User: An exposed tyrosine on the target, ribosome maturation factor RimM, faces my nanobody.

Target: MTLIKIGKIVNTHGIKGELRLLSKFPYKDKVFINNMKIYINKKDEEIINTYRKHKNFDMITLKGYNNINEVLKYKGKYVYVEDSDITLEDNKYLDEELIGLNVIYENNNKGLITDIERYDKTVLFNIKNNDKNYLIPYNDNLIDKIDINNKKIYIKDIKGLFNN

Starting nanobody: QVQLQESGGGLVQPGGSLRLSCAASGSITIFNSMGWYRQAPGKQRELVAAITSSGGIYYADSVKGRFTISRDNAKNTVYLQMNSLKPEDTAVYYCTADDDEEYADYWGQGTQVTVSS

Predicted starting complex, target first:
């Protein structure tokens, strides 16, 4: 069982115990749903009741909690979901599934994905190969094939992709 | 509280050069990444260049070979050297910094770059 961090509770909102989250999770509609089991602080199991987007925040309520006093203890805590409870479309992957994969481009191993940087509409792979670091644009159309068992991700031949 | 302050913008002729600087104050944290966006009137902002704490560098295709990003971690400062400037580089340039541990994205106020004869 692997816990995937999906956000941080930064405040409470209103007297009915709505929690205000900040989240950079790319698949919010797959986790911020009614009946999703979450873990707060990696141990406190709770179930999402409602969700709404409010400005740059993700607002949730928890089943069984009806007022702010019941949820104040969660302020400042991280929120997690089991990886097995996250259902993605066939061509979508969690960052945790991509980090650690070897990037194969033009039949050469370019290095390991060590991190994924997200800038508004731009997603970049941080790829490390000994003394070299590449920061390469990513979208689903760039992936030729992913071989999870051999820890490889094959990138389509895009001219100049690894040139700085 | 973290604040980003850009400088170095201005009016320049086509083919000219400018060097943008962005200093971060109010933080002792080394940011995961720092970068530059630009936004021309009536257009969506675009990521121009980014540099990670580990030295990974990205450039948009429209600026490759003309712009150089660098950072000075001791000064919490990121730079954008802009050479061979074109009228289409005219925009407000915004400095950004990202701190994944705090779930925080910081933005500067922006500096105007105008490339015109």
């Amino acid at each position: 069982m692997t816990l995937i961090k999906i956000g941080k509770i930064v405040n409470t909102h209103g007297i009915k115990g709505e929690l205000r989250l900040l989240s950079k999770f790319p698949y919010k509609d797959k986790v911020f749903i009614n009946n999703m089991k979450i873990y707060i602080n990696k141990k406190d199991e709770e179930i999402i009741n409602t969700y709404r987007k409010h400005k740059n925040f993700d607002m949730i309520t928890l089943k069984g909690y009806n007022n702010i006093n019941e949820v104040l203890k969660y302020k400042g805590k991280y929120v997690y979901v089991e990886d097995s409870d996250i259902t993605l479309e066939d061509n979508k992957y969690l960052d945790e599934e991509l980090i650690g994969l070897n990037v194969i481009y033009e039949n050469n191993n370019k290095g390991l994905i060590t991190d994924i940087e997200r800038y508004d509409k731009t997603v970049l792979f941080n790829i490390k190969n000994n003394d070299k670091n590449y920061l390469i644009p990513y979208n689903d159309n760039l992936i030729d094939k992913i071989d999870i068992n051999n820890k490889k991700i094959y990138i389509k031949d895009i001219k100049g992709l690894f040139n700085n | 509280q973290v604040q980003l302050q850009e400088s170095g913008g201005g009016l320049v002729q086509p083919g000219g050069s400018l060097r943008l600087s962005c200093a971060a104050s109010g933080s002792i944290t080394i940011f995961n990444s720092m970068g530059w966006y630009r936004q021309a009137p009536g257009k969506q902002r675009e990521l121009v260049a980014a540099i990670t704490s580990s030295g990974g560098i990205y450039y948009a295709d429209s600026v490759k070979g003309r712009f150089t990003i660098s950072r000075d971690n001791a000064k919490n400062t990121v730079y954008l050297q802009m050479n061979s400037l074109k009228p289409e580089d005219t925009a407000v340039y915004y400095c950004t910094a990202d701190d994944d541990e705090e779930y925080a994205d910081y933005w500067g106020q922006g500096t105007q770059v105008t490339v015109s004869s």

What surrounds that tyrosine?

Expert: Target Y119 meets nanobody S33, Y37, L47 and A50, numbered sequentially rather than by an antibody scheme. All structures and outcomes here are computed predictions, not assay results. Each trial modifies the template, the best design so far.

User: In CDR2, S54 makes a backbone hydrogen bond with target N133, while G56 grazes target N133 and L135. Is binding up, down or flat with S54N plus G56L?

Expert: Flat, by prediction. L56 packs against both target residues, but N54 has no steady partner and nanobody T52 loses its packing, perhaps cancelling the gain.

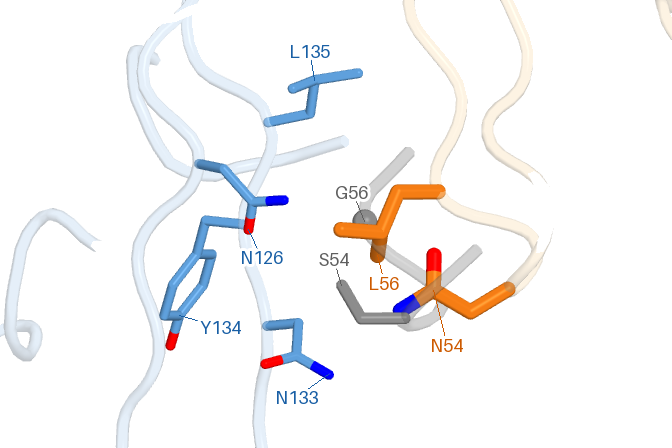
S54N and G56L near target N133 and L135, with old side chains gray, new ones orange and target residues blue. The close-ups each come from a single predicted structure, whose polar contacts are dashed; only those that persist from model to model count as bonds in the text.

User: CDR3's D100 sits near the like-charged target D115. What's the verdict on D100E?

Expert: Favourable: predicted binding improves, and E100 enters the template. It remains close to target D115, so the contacts don't explain the gain.

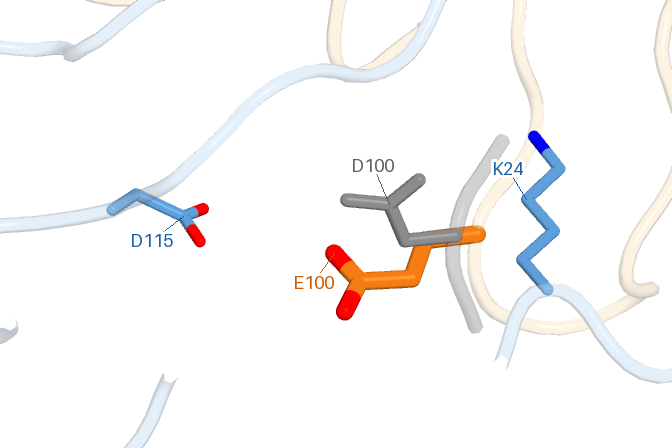
D100E near target K24 and D115.

User: S54 now only brushes target N126 and N133. Would S54M strengthen the grip?

Expert: No, modelled binding stays roughly where it was. M54 makes a backbone hydrogen bond with target N133, which probably needs no particular side chain.

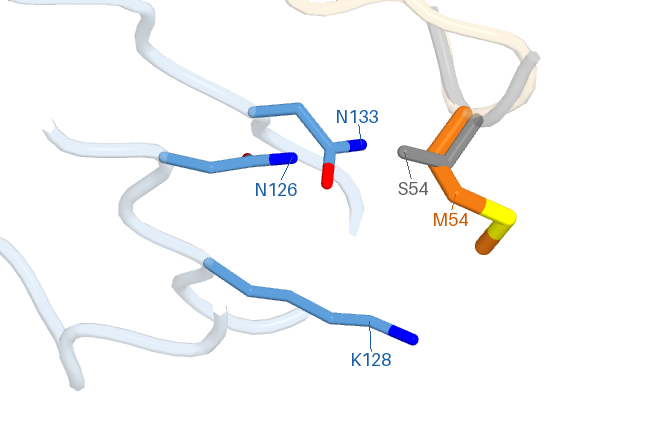
S54M near target N126, K128 and N133.

User: CDR2's A50 rests against target Y119, and CDR3's E102 forms a salt bridge with target K8. Should A50V plus E102Q go into affinity maturation?

Expert: Yes; they greatly boost predicted binding and join the template. V50 reaches target L124 and L135 as well as Y119, while Q102 only grazes target K8. Nanobody S33 switches its hydrogen bond from target Y119 to E117. Valine plausibly fills a hydrophobic gap, though neither substitution is tested alone.

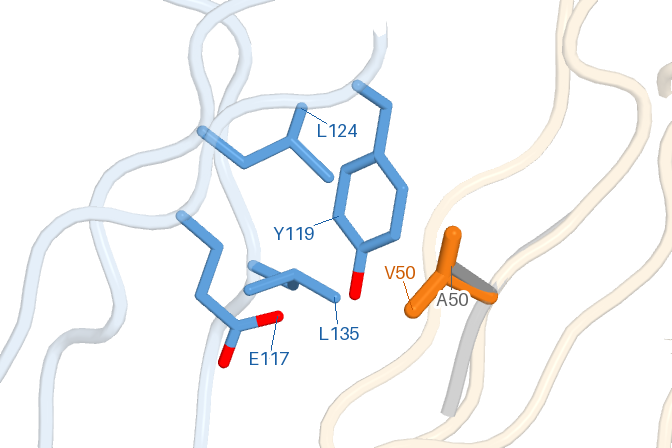
A50V near target Y119, L124 and L135.

User: With V50 touching those three hydrophobic residues, does V50I send binding up, down or leave it flat?

Expert: Down sharply, in the prediction. I50 keeps target Y119 and L135 but loses L124, and S33's hydrogen bond switches back. One extra carbon apparently overfills the space.

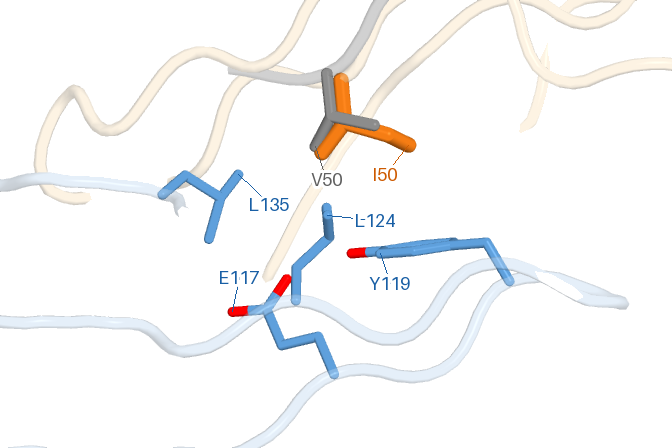
V50I near target Y119, L124 and L135.

User: In CDR2, T52 packs against target L135, and I57 skims target L135 and N164. What's the verdict on T52L with I57F?

Expert: Unfavourable, with weaker predicted binding. L52 retains target L135 and F57 settles against target N164, but V50 loses target L124 and L135. The added bulk may displace the valine.

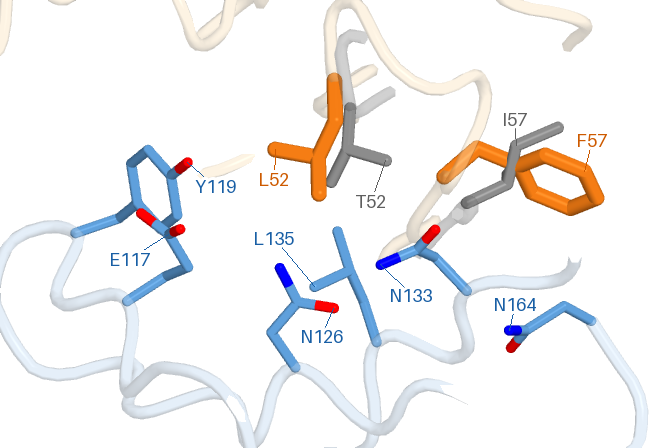
T52L and I57F near target L135 and N164.

User: T52 touches target L135, while CDR3's Y103 lies against target G7, K8 and Y78. Would T52W with Y103F strengthen the grip?

Expert: No, the predicted grip is far weaker, and no reliable bound arrangement emerges. Tryptophan's bulk or the missing hydroxyl could be responsible.

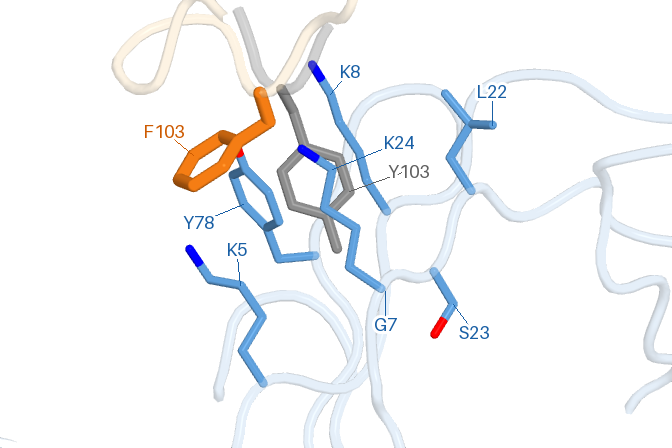
Y103F laid onto the earlier design's pose, near target G7, K8 and Y78.

User: I57 makes only glancing contact with target L135 and N164. Should I57V go into maturation?

Expert: Optional; predicted binding seems unaffected, so I57 stays. Valine makes the same faint contacts, suggesting this side chain contributes little.

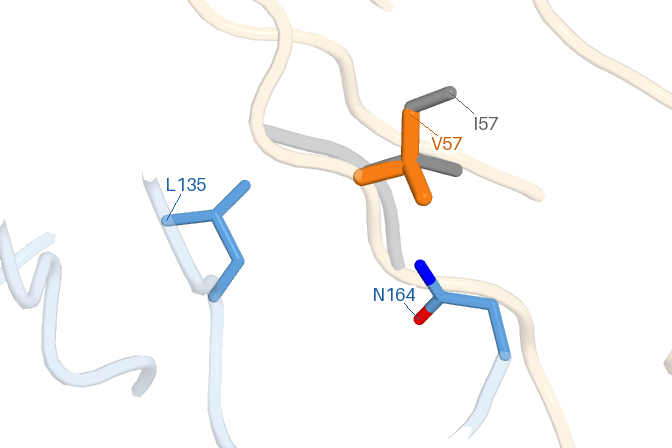
I57V near target L135 and N164.

User: CDR3's D98 and D105 both form salt bridges with target K24. Up, down or flat for D98R plus D105W?

Expert: Up, by prediction, and both enter the template. R98 lies against target Y119, W105 against target L22 and K24, and Y103 gains target S23 and K24. E100 takes over pairing with that lysine. Together, the substitutions seem to add buried surface while leaving its charge compensated.

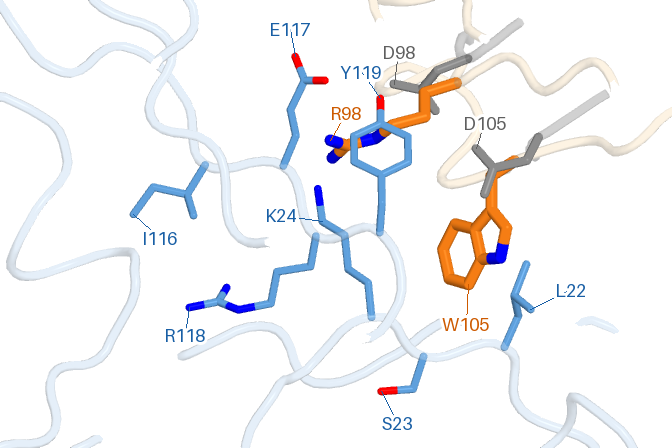
D98R and D105W near target L22, K24 and Y119.

User: Q102 has a backbone hydrogen bond with target K8. Y103 spans target K5, G7, K8, S23, K24 and Y78, hydrogen-bonding to K24's backbone. What's the verdict on Q102D with Y103S?

Expert: Unfavourable: computed binding weakens. S103 retains only target K8, D102 hardly reaches target K24, and E100 loses its salt bridge. Serine is probably too small to replace the ring, though D102 may contribute.

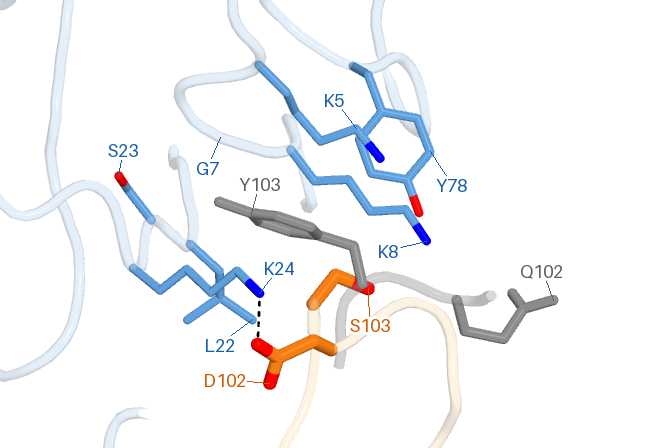
Q102D and Y103S near target K8, K24 and Y78.

User: R98 leans on target Y119. Would R98W tighten the grip?

Expert: No, predicted binding is about level, so R98 stays. W98 covers target L22 and K24, while W105 trades target L22 for Y119. The two positions seem to exchange jobs.

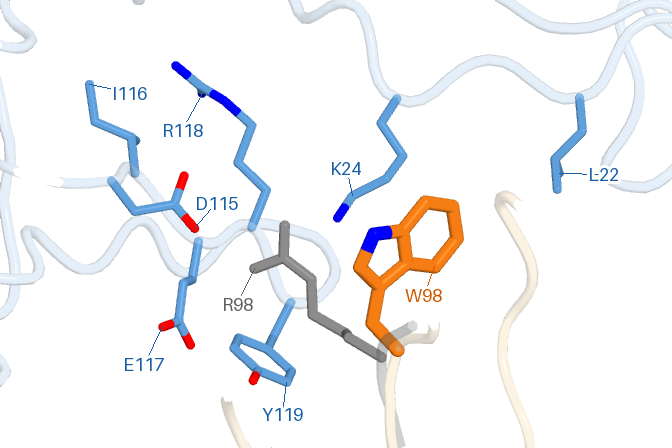
R98W near target L22, K24 and Y119.

User: Y103 has its broad footprint, and neighbouring A104 grazes target L22. Should Y103N plus A104R go into maturation?

Expert: No; they seem to undermine modelled binding. N103 only skims target K24, R104 finds no stable partner, and Q102 loses its backbone bond. Lost aromatic packing is a likely cause.

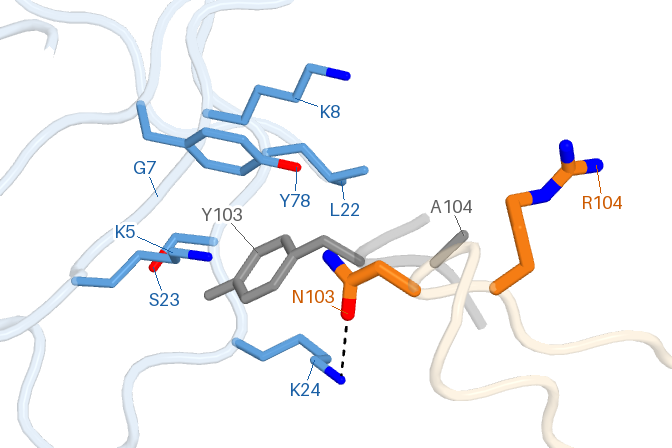
Y103N and A104R near target L22, K24 and Y78.

User: G56 lightly touches target N133 and L135. Up, down or flat for G56Q?

Expert: Flat, as predicted binding goes. The glutamine packs against target N133 and Y134, and nanobody R45 and W107 pick up target N56. These contacts apparently add little, and glycine stays.

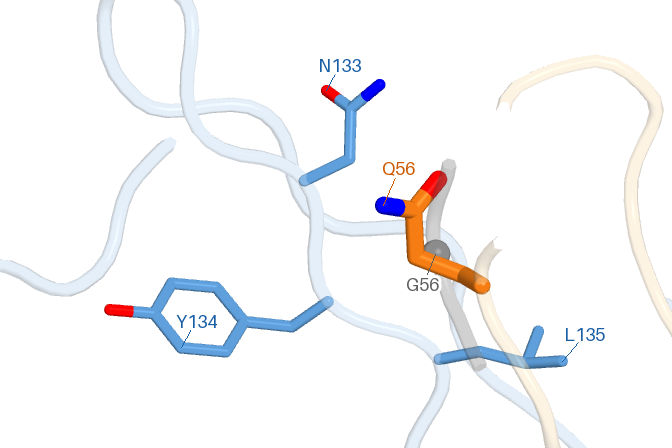
G56Q near target N133, Y134 and L135.

User: CDR2's Y58 covers target T122, L124, L135 and P137, while Y103 bridges target K8, K24 and Y78. What's the verdict on Y58F with Y103L?

Expert: Unfavourable, with weaker binding expected. F58 preserves its packing, but L103 keeps only target Y78, and Q102's backbone bond disappears. That points toward position 103 without clearing Y58F.

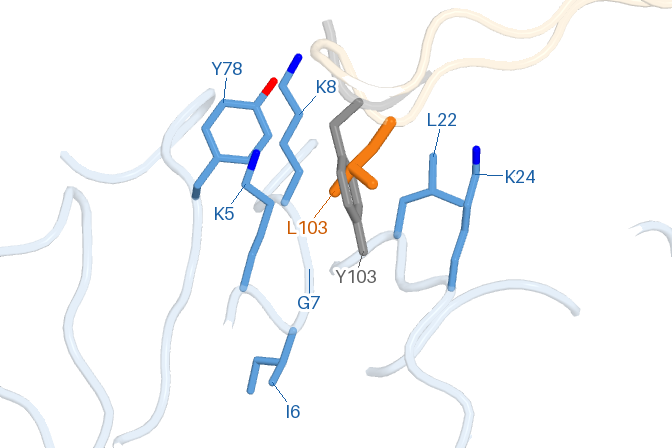
Y103L near target K8, K24 and Y78.

User: CDR1's S33 hydrogen-bonds to target E117, and R98 contacts target Y119. Would S33D with R98L strengthen the grip?

Expert: No, predicted binding falls steeply, leaving no trustworthy pose. Aspartate may repel target E117, but its effect cannot be separated from losing the arginine.

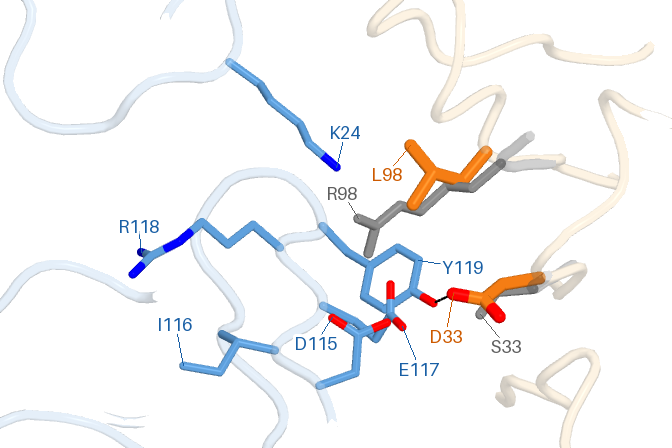
S33D and R98L near target E117 and Y119.

User: Y103 reaches from target K24 to Y78, and A104 brushes target L22. Should Y103Q plus A104V go into maturation?

Expert: No; they seem to reduce predicted binding. Q103 just grazes target K5 and Y78, V104 has no lasting contact, and the bonds from E100 and Q102 vanish. A flexible amide probably cannot support the loop as the ring does.

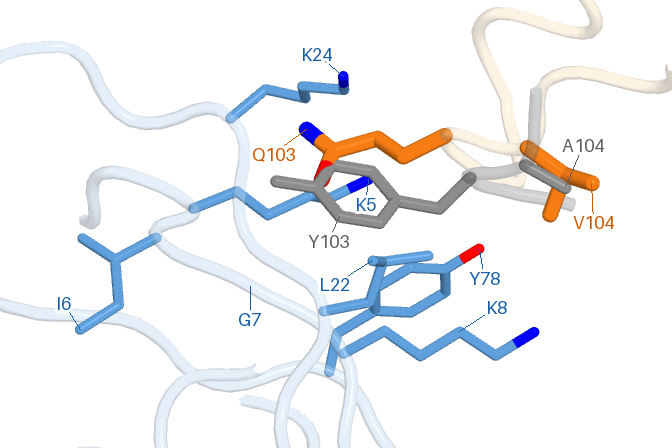
Y103Q and A104V near target K5, L22 and Y78.

User: S54 currently rests against target N133. Up, down or flat for S54G?

Expert: Flat in the prediction. Glycine scarcely touches that asparagine, suggesting the serine's packing is dispensable.

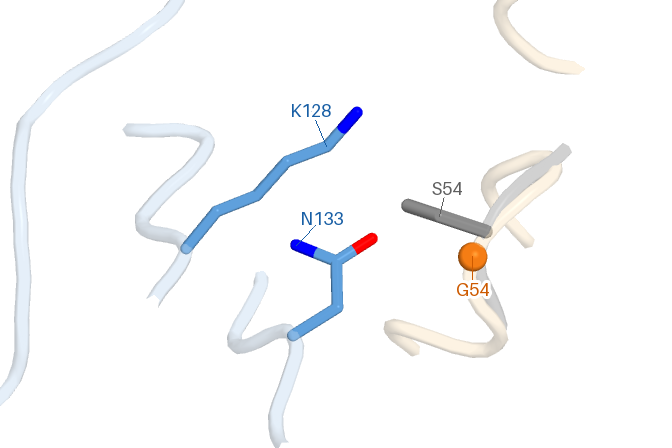
S54G near target K128 and N133.

User: CDR3's E101 skims target Y78. What's the verdict on E101P?

Expert: Neutral; predicted binding is essentially unchanged. P101 keeps that light touch, while R98 trades target Y119 for a salt bridge with target D115. The loop seems to tolerate proline's rigidity without benefiting.

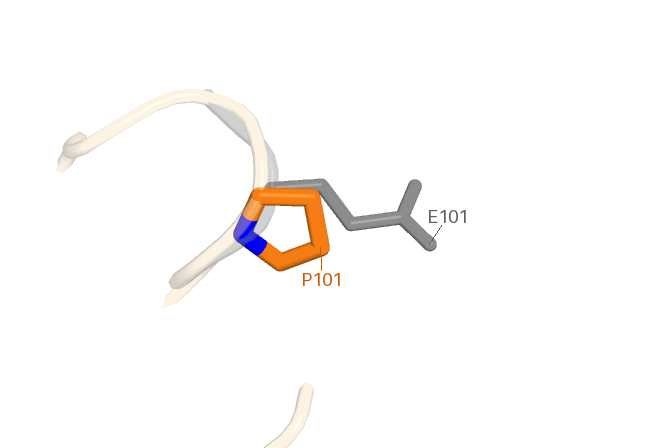
E101P, with no target residue close enough to draw.

User: Which design is best overall?

Expert: The template carrying A50V, D98R, D100E, E102Q and D105W. It has a confidently modelled interface and far better predicted binding than the start.

Final nanobody: QVQLQESGGGLVQPGGSLRLSCAASGSITIFNSMGWYRQAPGKQRELVAVITSSGGIYYADSVKGRFTISRDNAKNTVYLQMNSLKPEDTAVYYCTARDEEQYAWYWGQGTQVTVSS

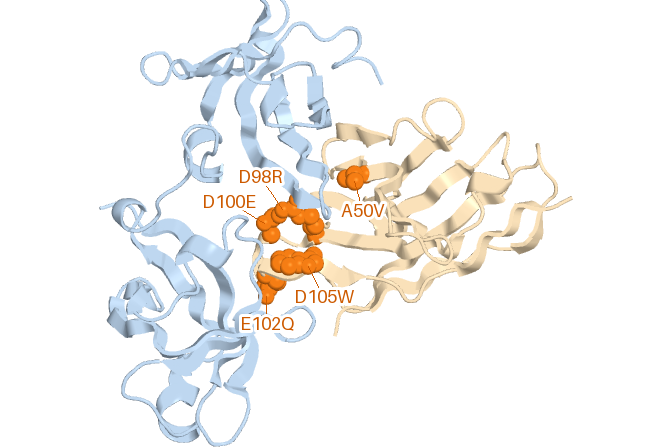
The final complex, with target pale blue, nanobody pale orange and substituted side chains as orange spheres.

User: What does this target want from a binder?

Expert: The predictions favour closely fitted hydrophobic packing on target Y119, L124 and L135, with valine at nanobody position 50 and an aromatic ring at 58. Framework Y37 and L47 also cover target Y119, and R45 pairs with target D120, though these three go untested. Small, polar S33 suits target E117.

In CDR3, they favour tyrosine at 103, since every variant replacing it fares worse, although each carries a second substitution. They also favour large side chains at 98 and 105 together, with E100 balancing target K24. Nanobody positions 54, 56 and 101 look tolerant but offer no gain.

They argue against isoleucine at 50 and, less certainly because the substitutions come paired, against bulk at 52 or a negative charge at 33.